Working through nanobody replacements against a bacteriocin-protection protein

The target, a bacteriocin-protection protein from the Terrabacteria group: MILFPDAAAWRDWLADHHGTDTEVWVVLAKKGTTEPTSLTYEQALEEALCYGWIDGLTRRRDAGTYLQRYTPRRPRSAWSARNVARVARLREQGRMQPAGLAAAERRCAPRPAPGETR

The starting nanobody: QWQLVESGGGLVQAGGSLRLSCTASGFTIEDYQMGWYRQTAGNEREWVAFIIGGSYKSYADSVKGRFTISRDNAKNTVYLQMNSLKPEDTAVYYCAAFPIDADGDVHWGQGTPVTVSS

Predicted starting complex, target first:
Amino acid sequence: MILFPDAAAWRDWLADHHGTDTEVWVVLAKKGTTEPTSLTYEQALEEALCYGWIDGLTRRRDAGTYLQRYTPRRPRSAWSARNVARVARLREQGRMQPAGLAAAERRCAPRPAPGETR
Amino acid sequence: QWQLVESGGGLVQAGGSLRLSCTASGFTIEDYQMGWYRQTAGNEREWVAFIIGGSYKSYADSVKGRFTISRDNAKNTVYLQMNSLKPEDTAVYYCAAFPIDADGDVHWGQGTPVTVSS
């Protein structure tokens, strides 16, 4: 488990570790929480997608925070419609990194039922 | 009973240096992610730096290149070396210990004031 105080700290970690680590449990802020972290679910997921990582399981932690598992995306994994849209926006914003672009290129062919979650 | 005690704060002129110390009792800092935060009057605490294990260090953009976090496990102490101090570094500085395990509490020190005069 690692506590990243904000999205910039999480992004810096991903830049250094996205190619070598296999998982991390990240402390996320619930609504209204700014200490010990302000890192929200949406912020964490956006940074992870930039580096080809994805959210997974959640765990309880305390009244103001919870844990979320982040891992590298598996090759040819199915993508949710929401995450396809997020990556498109991140690409337009110039935020996507080479590893995230490569993960997007390797995803499965489009599925007939785009509501599948991951 | 656990305790974190910061020391080394004081009054310094702009461009000067200070070294803050944070000594833990009642627990072993080696088992924690250690960090420094600072707070000015009327504002929320802001993250300054953290250290994980012996080697991964991360810094807020406002202090990169000027501040260095380090630890001495034998003395159960974490340090913040502050160089090239600016008036905007004036704050109360807090040491924090974040548990590696999901269920642990965050430990906060009482703070040490730093004043940087122009």

The site spans the target's N-terminal loop, the following helix, and a loop at Thr34 to Pro36. Binder Gln33, Phe50, Ile52 and Phe98 meet the N-terminal loop, while Trp47, Tyr56 and Lys64 reach the helix. Binder framework residues Tyr37, Glu44 and Arg45 make polar contacts with the other loop.

All structures and binding effects here are computed, not measured. Numbering is sequential along each chain, not by an antibody scheme. Each candidate makes replacements in the incumbent, the best binder so far, and only an improvement is carried forward.

Is binding lost with F50Y/P99N/V106M? Prediction: yes, it declines sharply. Binder Phe50 rests against target Phe4 and Pro5, while binder Pro99 and Val106 only graze the surface. The candidate has no reliable placement on the target, and no single replacement can be blamed.

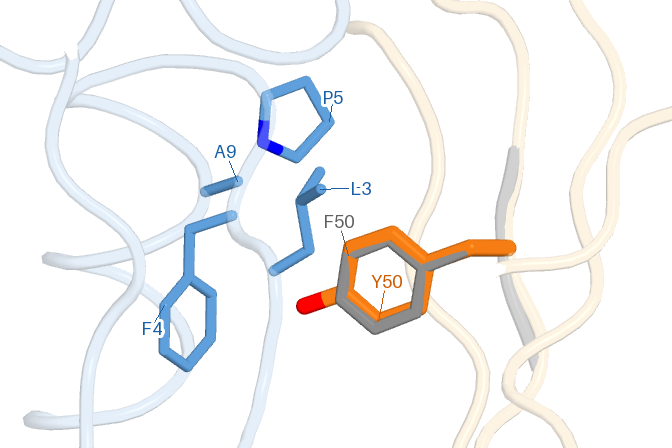
F50Y overlaid on the incumbent's pose, with the old side chain gray, the new one orange, and target Leu3, Phe4, Pro5 and Ala9 blue. These views use one predicted model apiece and draw its polar contacts as dashes; the text follows the consensus of the predictions, so the two can differ.

Does P99I improve complementarity at the interface? Prediction: no, binding worsens greatly. Binder Pro99 hardly reaches target Met1 and Arg61, yet with isoleucine no convincing complex emerges. Proline restricts the backbone, so its role may be to shape CDR3.

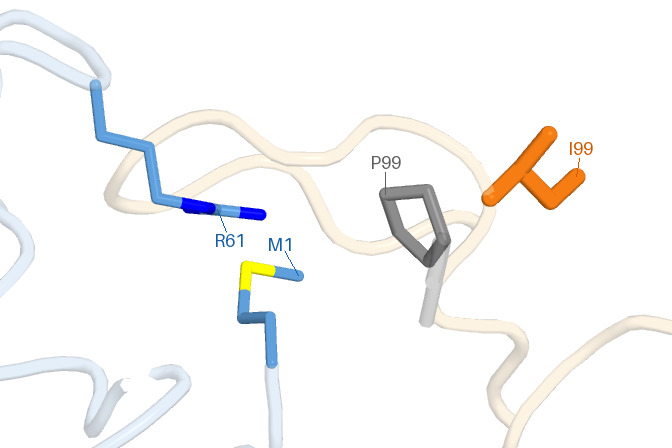
P99I overlaid on the incumbent's pose, near target Met1 and Arg61.

Is Y56L something I'd regret ordering? Prediction: probably; binding gets much worse. Tyr56, in CDR2, lies against Trp13 and His17 of the target helix, and leucine leaves the binding mode uncertain. A branched side chain may substitute poorly for a flat ring beside these aromatic residues.

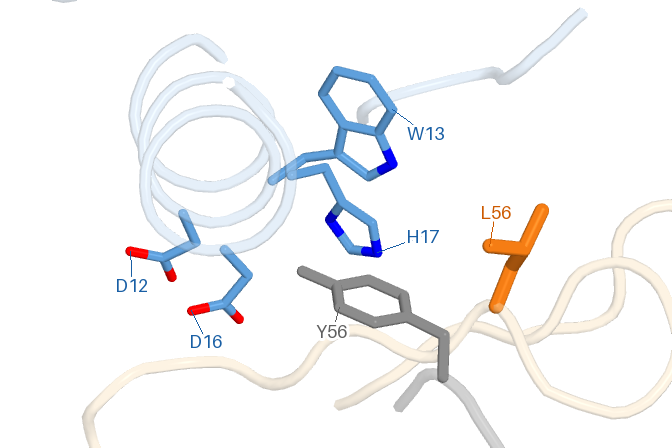
Y56L beside target Asp12, Trp13, Asp16 and His17.

Does Y56I/I100M/D101S show enhanced affinity over the incumbent? Prediction: no, greatly diminished. The candidate cannot be placed with confidence. Binder Ile100 and Asp101 only brush target Met1, so losing the Tyr56 ring is the likeliest cause, though it is not isolated here.

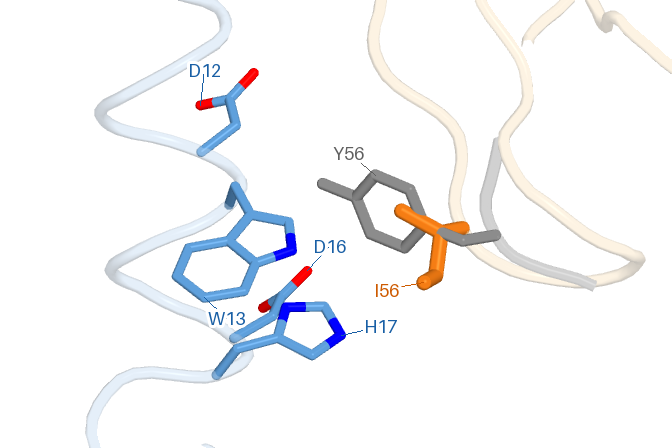
Y56I with target Asp12, Trp13, Asp16 and His17.

Rate Q33V: helps, hurts, or neutral? Prediction: it hurts badly. Gln33, in CDR1, sits against target Leu3 and hydrogen-bonds to its backbone. Valine's short, nonpolar side chain cannot make that bond, which may explain why no dependable pose appears.

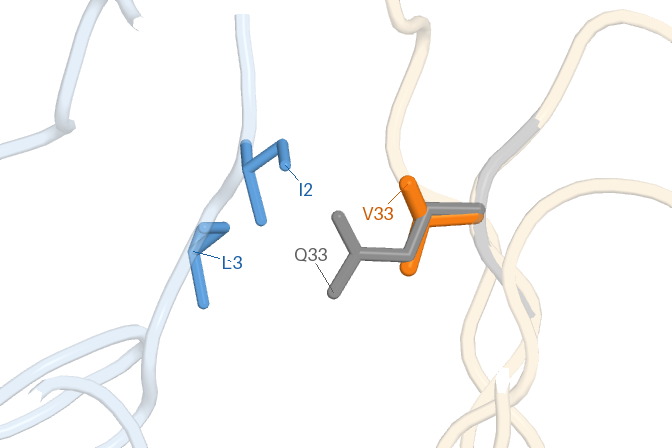
Q33V overlaid on the incumbent's pose, near target Ile2 and Leu3.

How would binding shift if the binder took on D101T? Prediction: it would probably strengthen. This CDR3 position only skims target Met1 before and after, so contacts do not explain the gain. Removing a charge or altering the loop's preferred shape might contribute. The candidate becomes the incumbent.

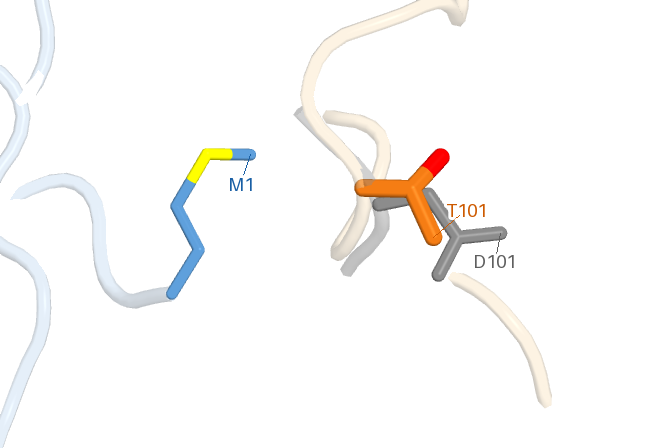
D101T beside target Met1.

Is binding lost with F50L/Y56F/I100M? Prediction: no, it is preserved. Binder Leu50 keeps only light contact with target Leu3 to Pro5, but Phe56 lies along target Asp12, Trp13, Asp16 and His17. Position 100 still grazes target Met1. Elsewhere, binder Trp47 gains contact with target Asp6, and binder Ser58 hydrogen-bonds to target Asp12. Gains may offset losses, and the result suggests that the ring at 56 matters more than its hydroxyl. The incumbent stays.

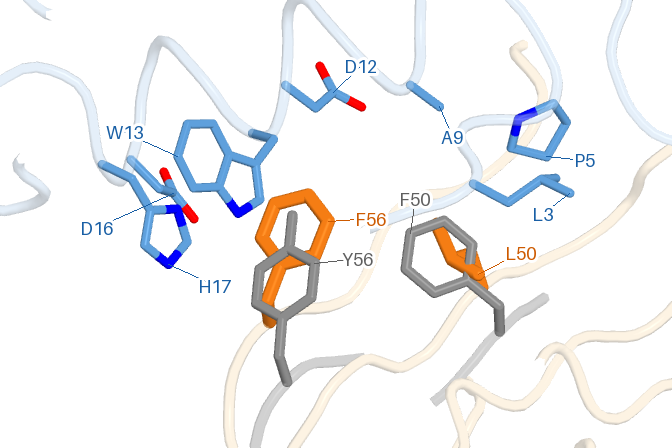
Y56F and F50L with target Leu3, Pro5, Ala9, Asp12, Trp13, Asp16 and His17.

Does A102P/D105T/V106L improve the fit to the target? Prediction: yes, binding improves. In CDR3, Pro102 settles against target Leu67, which alanine scarcely reached, and Leu106 meets target Pro36, where valine had no lasting contact. Position 105 stays off the interface. Added hydrophobic packing is a plausible cause, though the contributions cannot be separated. All three replacements join D101T in the incumbent.

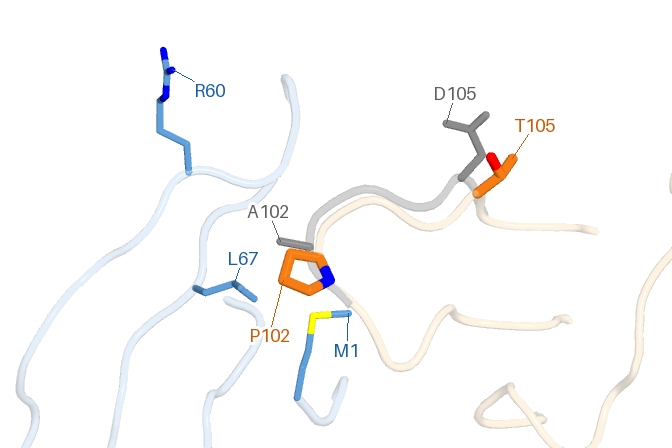
A102P and D105T with target Met1, Arg60 and Leu67.

Would I regret ordering P102W? Prediction: not really; binding is about unchanged. Tryptophan keeps the contact with target Leu67 and adds target Arg59, but the extra bulk brings no clear benefit. Proline stays.

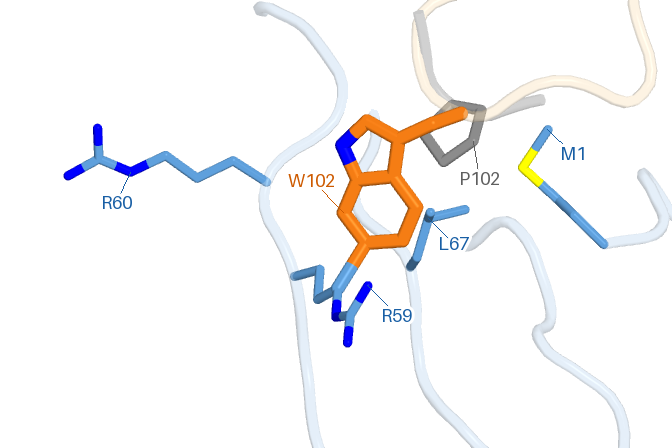
P102W with target Met1, Arg59, Arg60 and Leu67.

Does I100L show higher affinity than the incumbent? Prediction: no, comparable. Both isomers make only glancing contact with target Met1. Binder Tyr56 loses its contact with target Asp16 at no evident cost, and the incumbent stands.

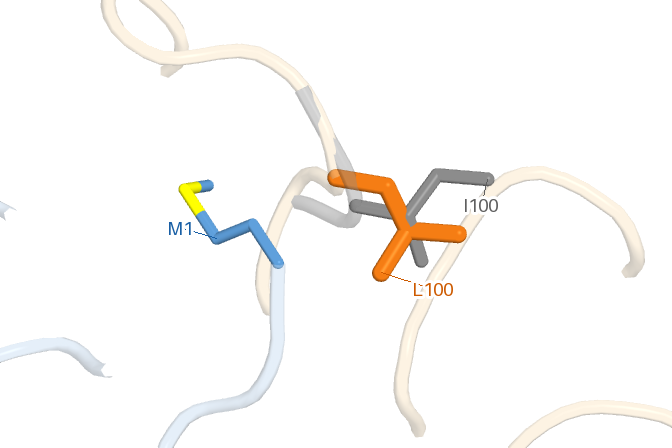
I100L beside target Met1.

Does Q33L help, hurt, or make no difference? Prediction: it hurts severely. The hydrogen bond to target Leu3 disappears, and the binder adopts a different pose, with Leu33 against target Ala81 and Val84. Leucine is close to glutamine in size, so the polar amide seems to be what helps fix the original orientation.

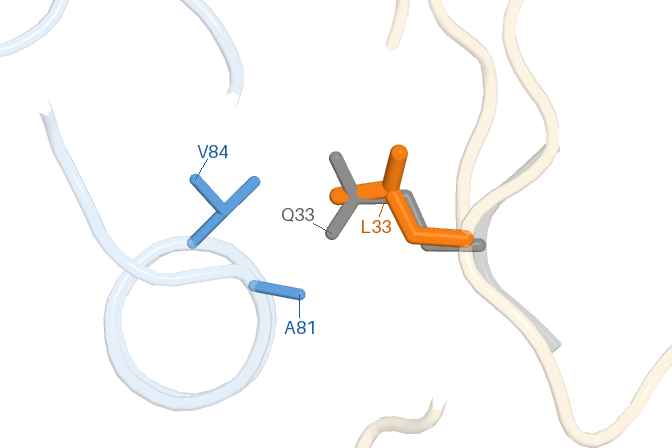
Q33L near target Ala81 and Val84, with the incumbent overlaid on the candidate's pose.

How would binding shift if the present incumbent took on Q33V? Prediction: it would likely weaken greatly. Valine again removes the group that bonds to target Leu3, and the binder finds no settled position. The revised CDR3 apparently cannot compensate.

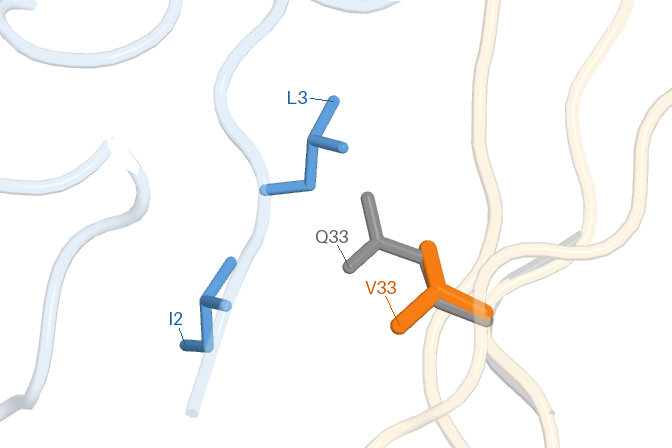
Q33V superimposed on the incumbent's pose, with target Ile2 and Leu3.

Is binding lost with I100Y? Prediction: no, it holds about level. Where isoleucine brushes target Met1, binder Tyr100 forms a backbone-to-backbone hydrogen bond with it. That bond does not use the ring, and it brings no clear gain. Isoleucine stays.

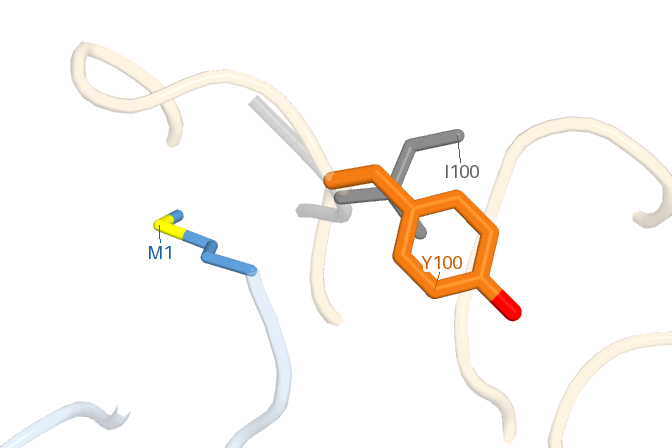
I100Y beside target Met1.

Does F50N/Y59H/P102E improve complementarity? Prediction: no, binding becomes far worse. No trustworthy complex emerges. Binder Phe50 covers target Phe4 and Pro5, and binder Pro102 meets target Leu67, so polar replacements plausibly suit these greasy patches poorly. Binder Tyr59 has no lasting target contact, but its replacement may also contribute.

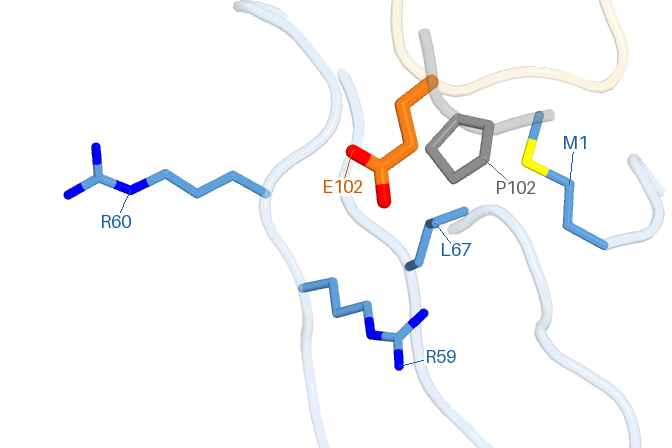
P102E with target Met1, Arg59, Arg60 and Leu67.

Is Y56I alone an order I'd regret? Prediction: probably; binding gets worse. In this incumbent, Tyr56 hydrogen-bonds to the backbone of target Trp13 and lies against Trp13, Asp16 and His17. Isoleucine maintains none of these contacts, presumably lacking the ring's reach and flat face.

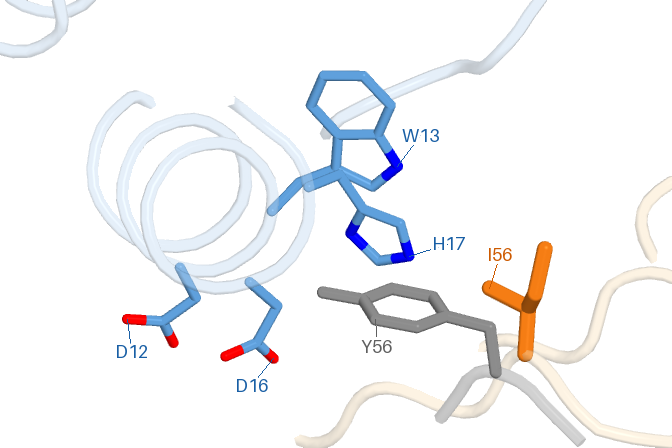
Y56I near target Asp12, Trp13, Asp16 and His17.

Does Y56K enhance affinity over the incumbent? Prediction: no, it is much diminished. Lysine trades the ring's helix contacts for a salt bridge with target Asp21. Meanwhile binder Tyr37 and Glu44 lose their hydrogen bonds to target Pro36 and Thr34, and binder Pro102 leaves target Leu67. One new charge pair appears unable to repay such widespread losses.

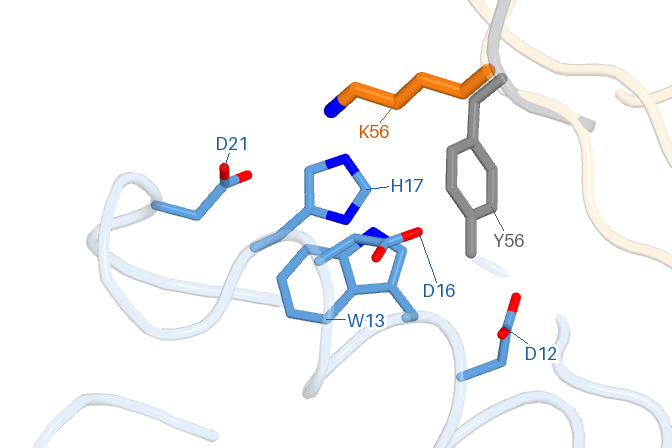
Y56K with target Asp12, Trp13, Asp16, His17 and Asp21.

Rate S55G: helps, hurts, or neutral? Prediction: it helps. Neither residue at this CDR2 position steadily touches the target, but binder Phe50 gains contact with target Ile2. Glycine permits backbone angles that serine disfavors, which may let the loop seat better. S55G enters the incumbent.

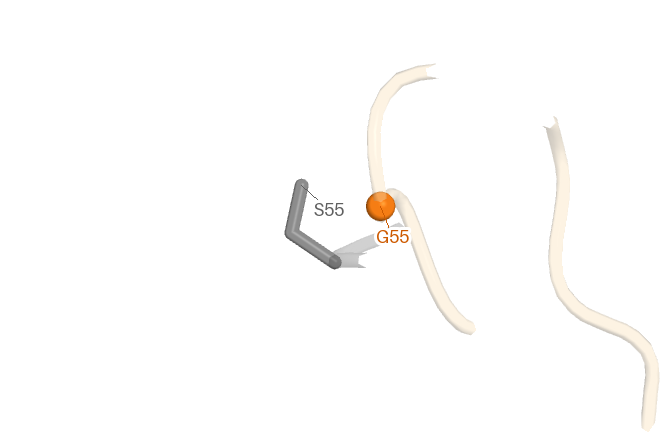
S55G, with no target residue near enough to draw.

How would binding respond to E30S? Prediction: it would probably not shift. This CDR1 position has no persistent target contact either way. Binder Tyr56 loses contact with target Asp16, and binder Gly104 loses a backbone hydrogen bond to target Arg61, without evident cost. The replacement is not kept.

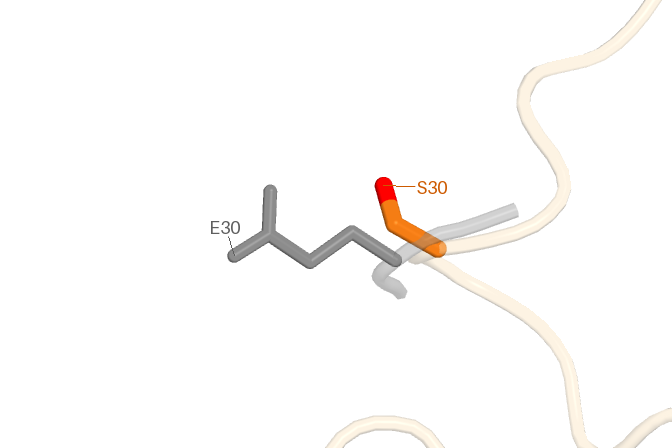
E30S, with no target residue near enough to draw.

The best design overall carries S55G/D101T/A102P/D105T/V106L. It is predicted to bind far better than the start, with a confidently modelled interface.

Its sequence: QWQLVESGGGLVQAGGSLRLSCTASGFTIEDYQMGWYRQTAGNEREWVAFIIGGGYKSYADSVKGRFTISRDNAKNTVYLQMNSLKPEDTAVYYCAAFPITPDGTLHWGQGTPVTVSS

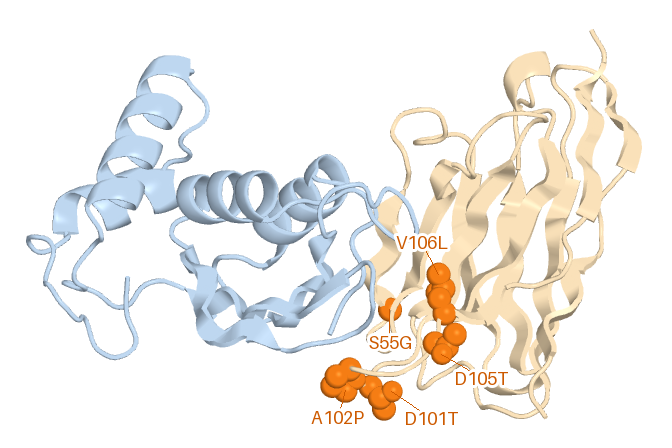
The final complex, with the target pale blue, the binder pale orange, and side chains that differ from the start as orange spheres.

Against this target, the predictions favor a binder with glutamine at 33 to hydrogen-bond to the backbone of target Leu3, and an aromatic ring at 56 against target Trp13 and His17. They favor hydrophobic cover for the target's N-terminal loop, supplied by binder Trp47, Phe50, Ile52 and Phe98, with proline or tryptophan at 102 against target Leu67 and leucine at 106 against target Pro36. Binder Tyr37, Glu44, Arg45 and Lys64 add polar links to target Pro36, Thr34, Glu35 and Asp12, respectively, though no candidate tests them.

Within the binder's loops, the predictions prefer Gly55, Pro99 and Thr101 despite their scant contact, while position 100 tolerates several side chains. They argue against aliphatic residues at 33, aliphatic residues or lysine at 56, isoleucine at 99 and, less certainly, polar residues at 50 and 102.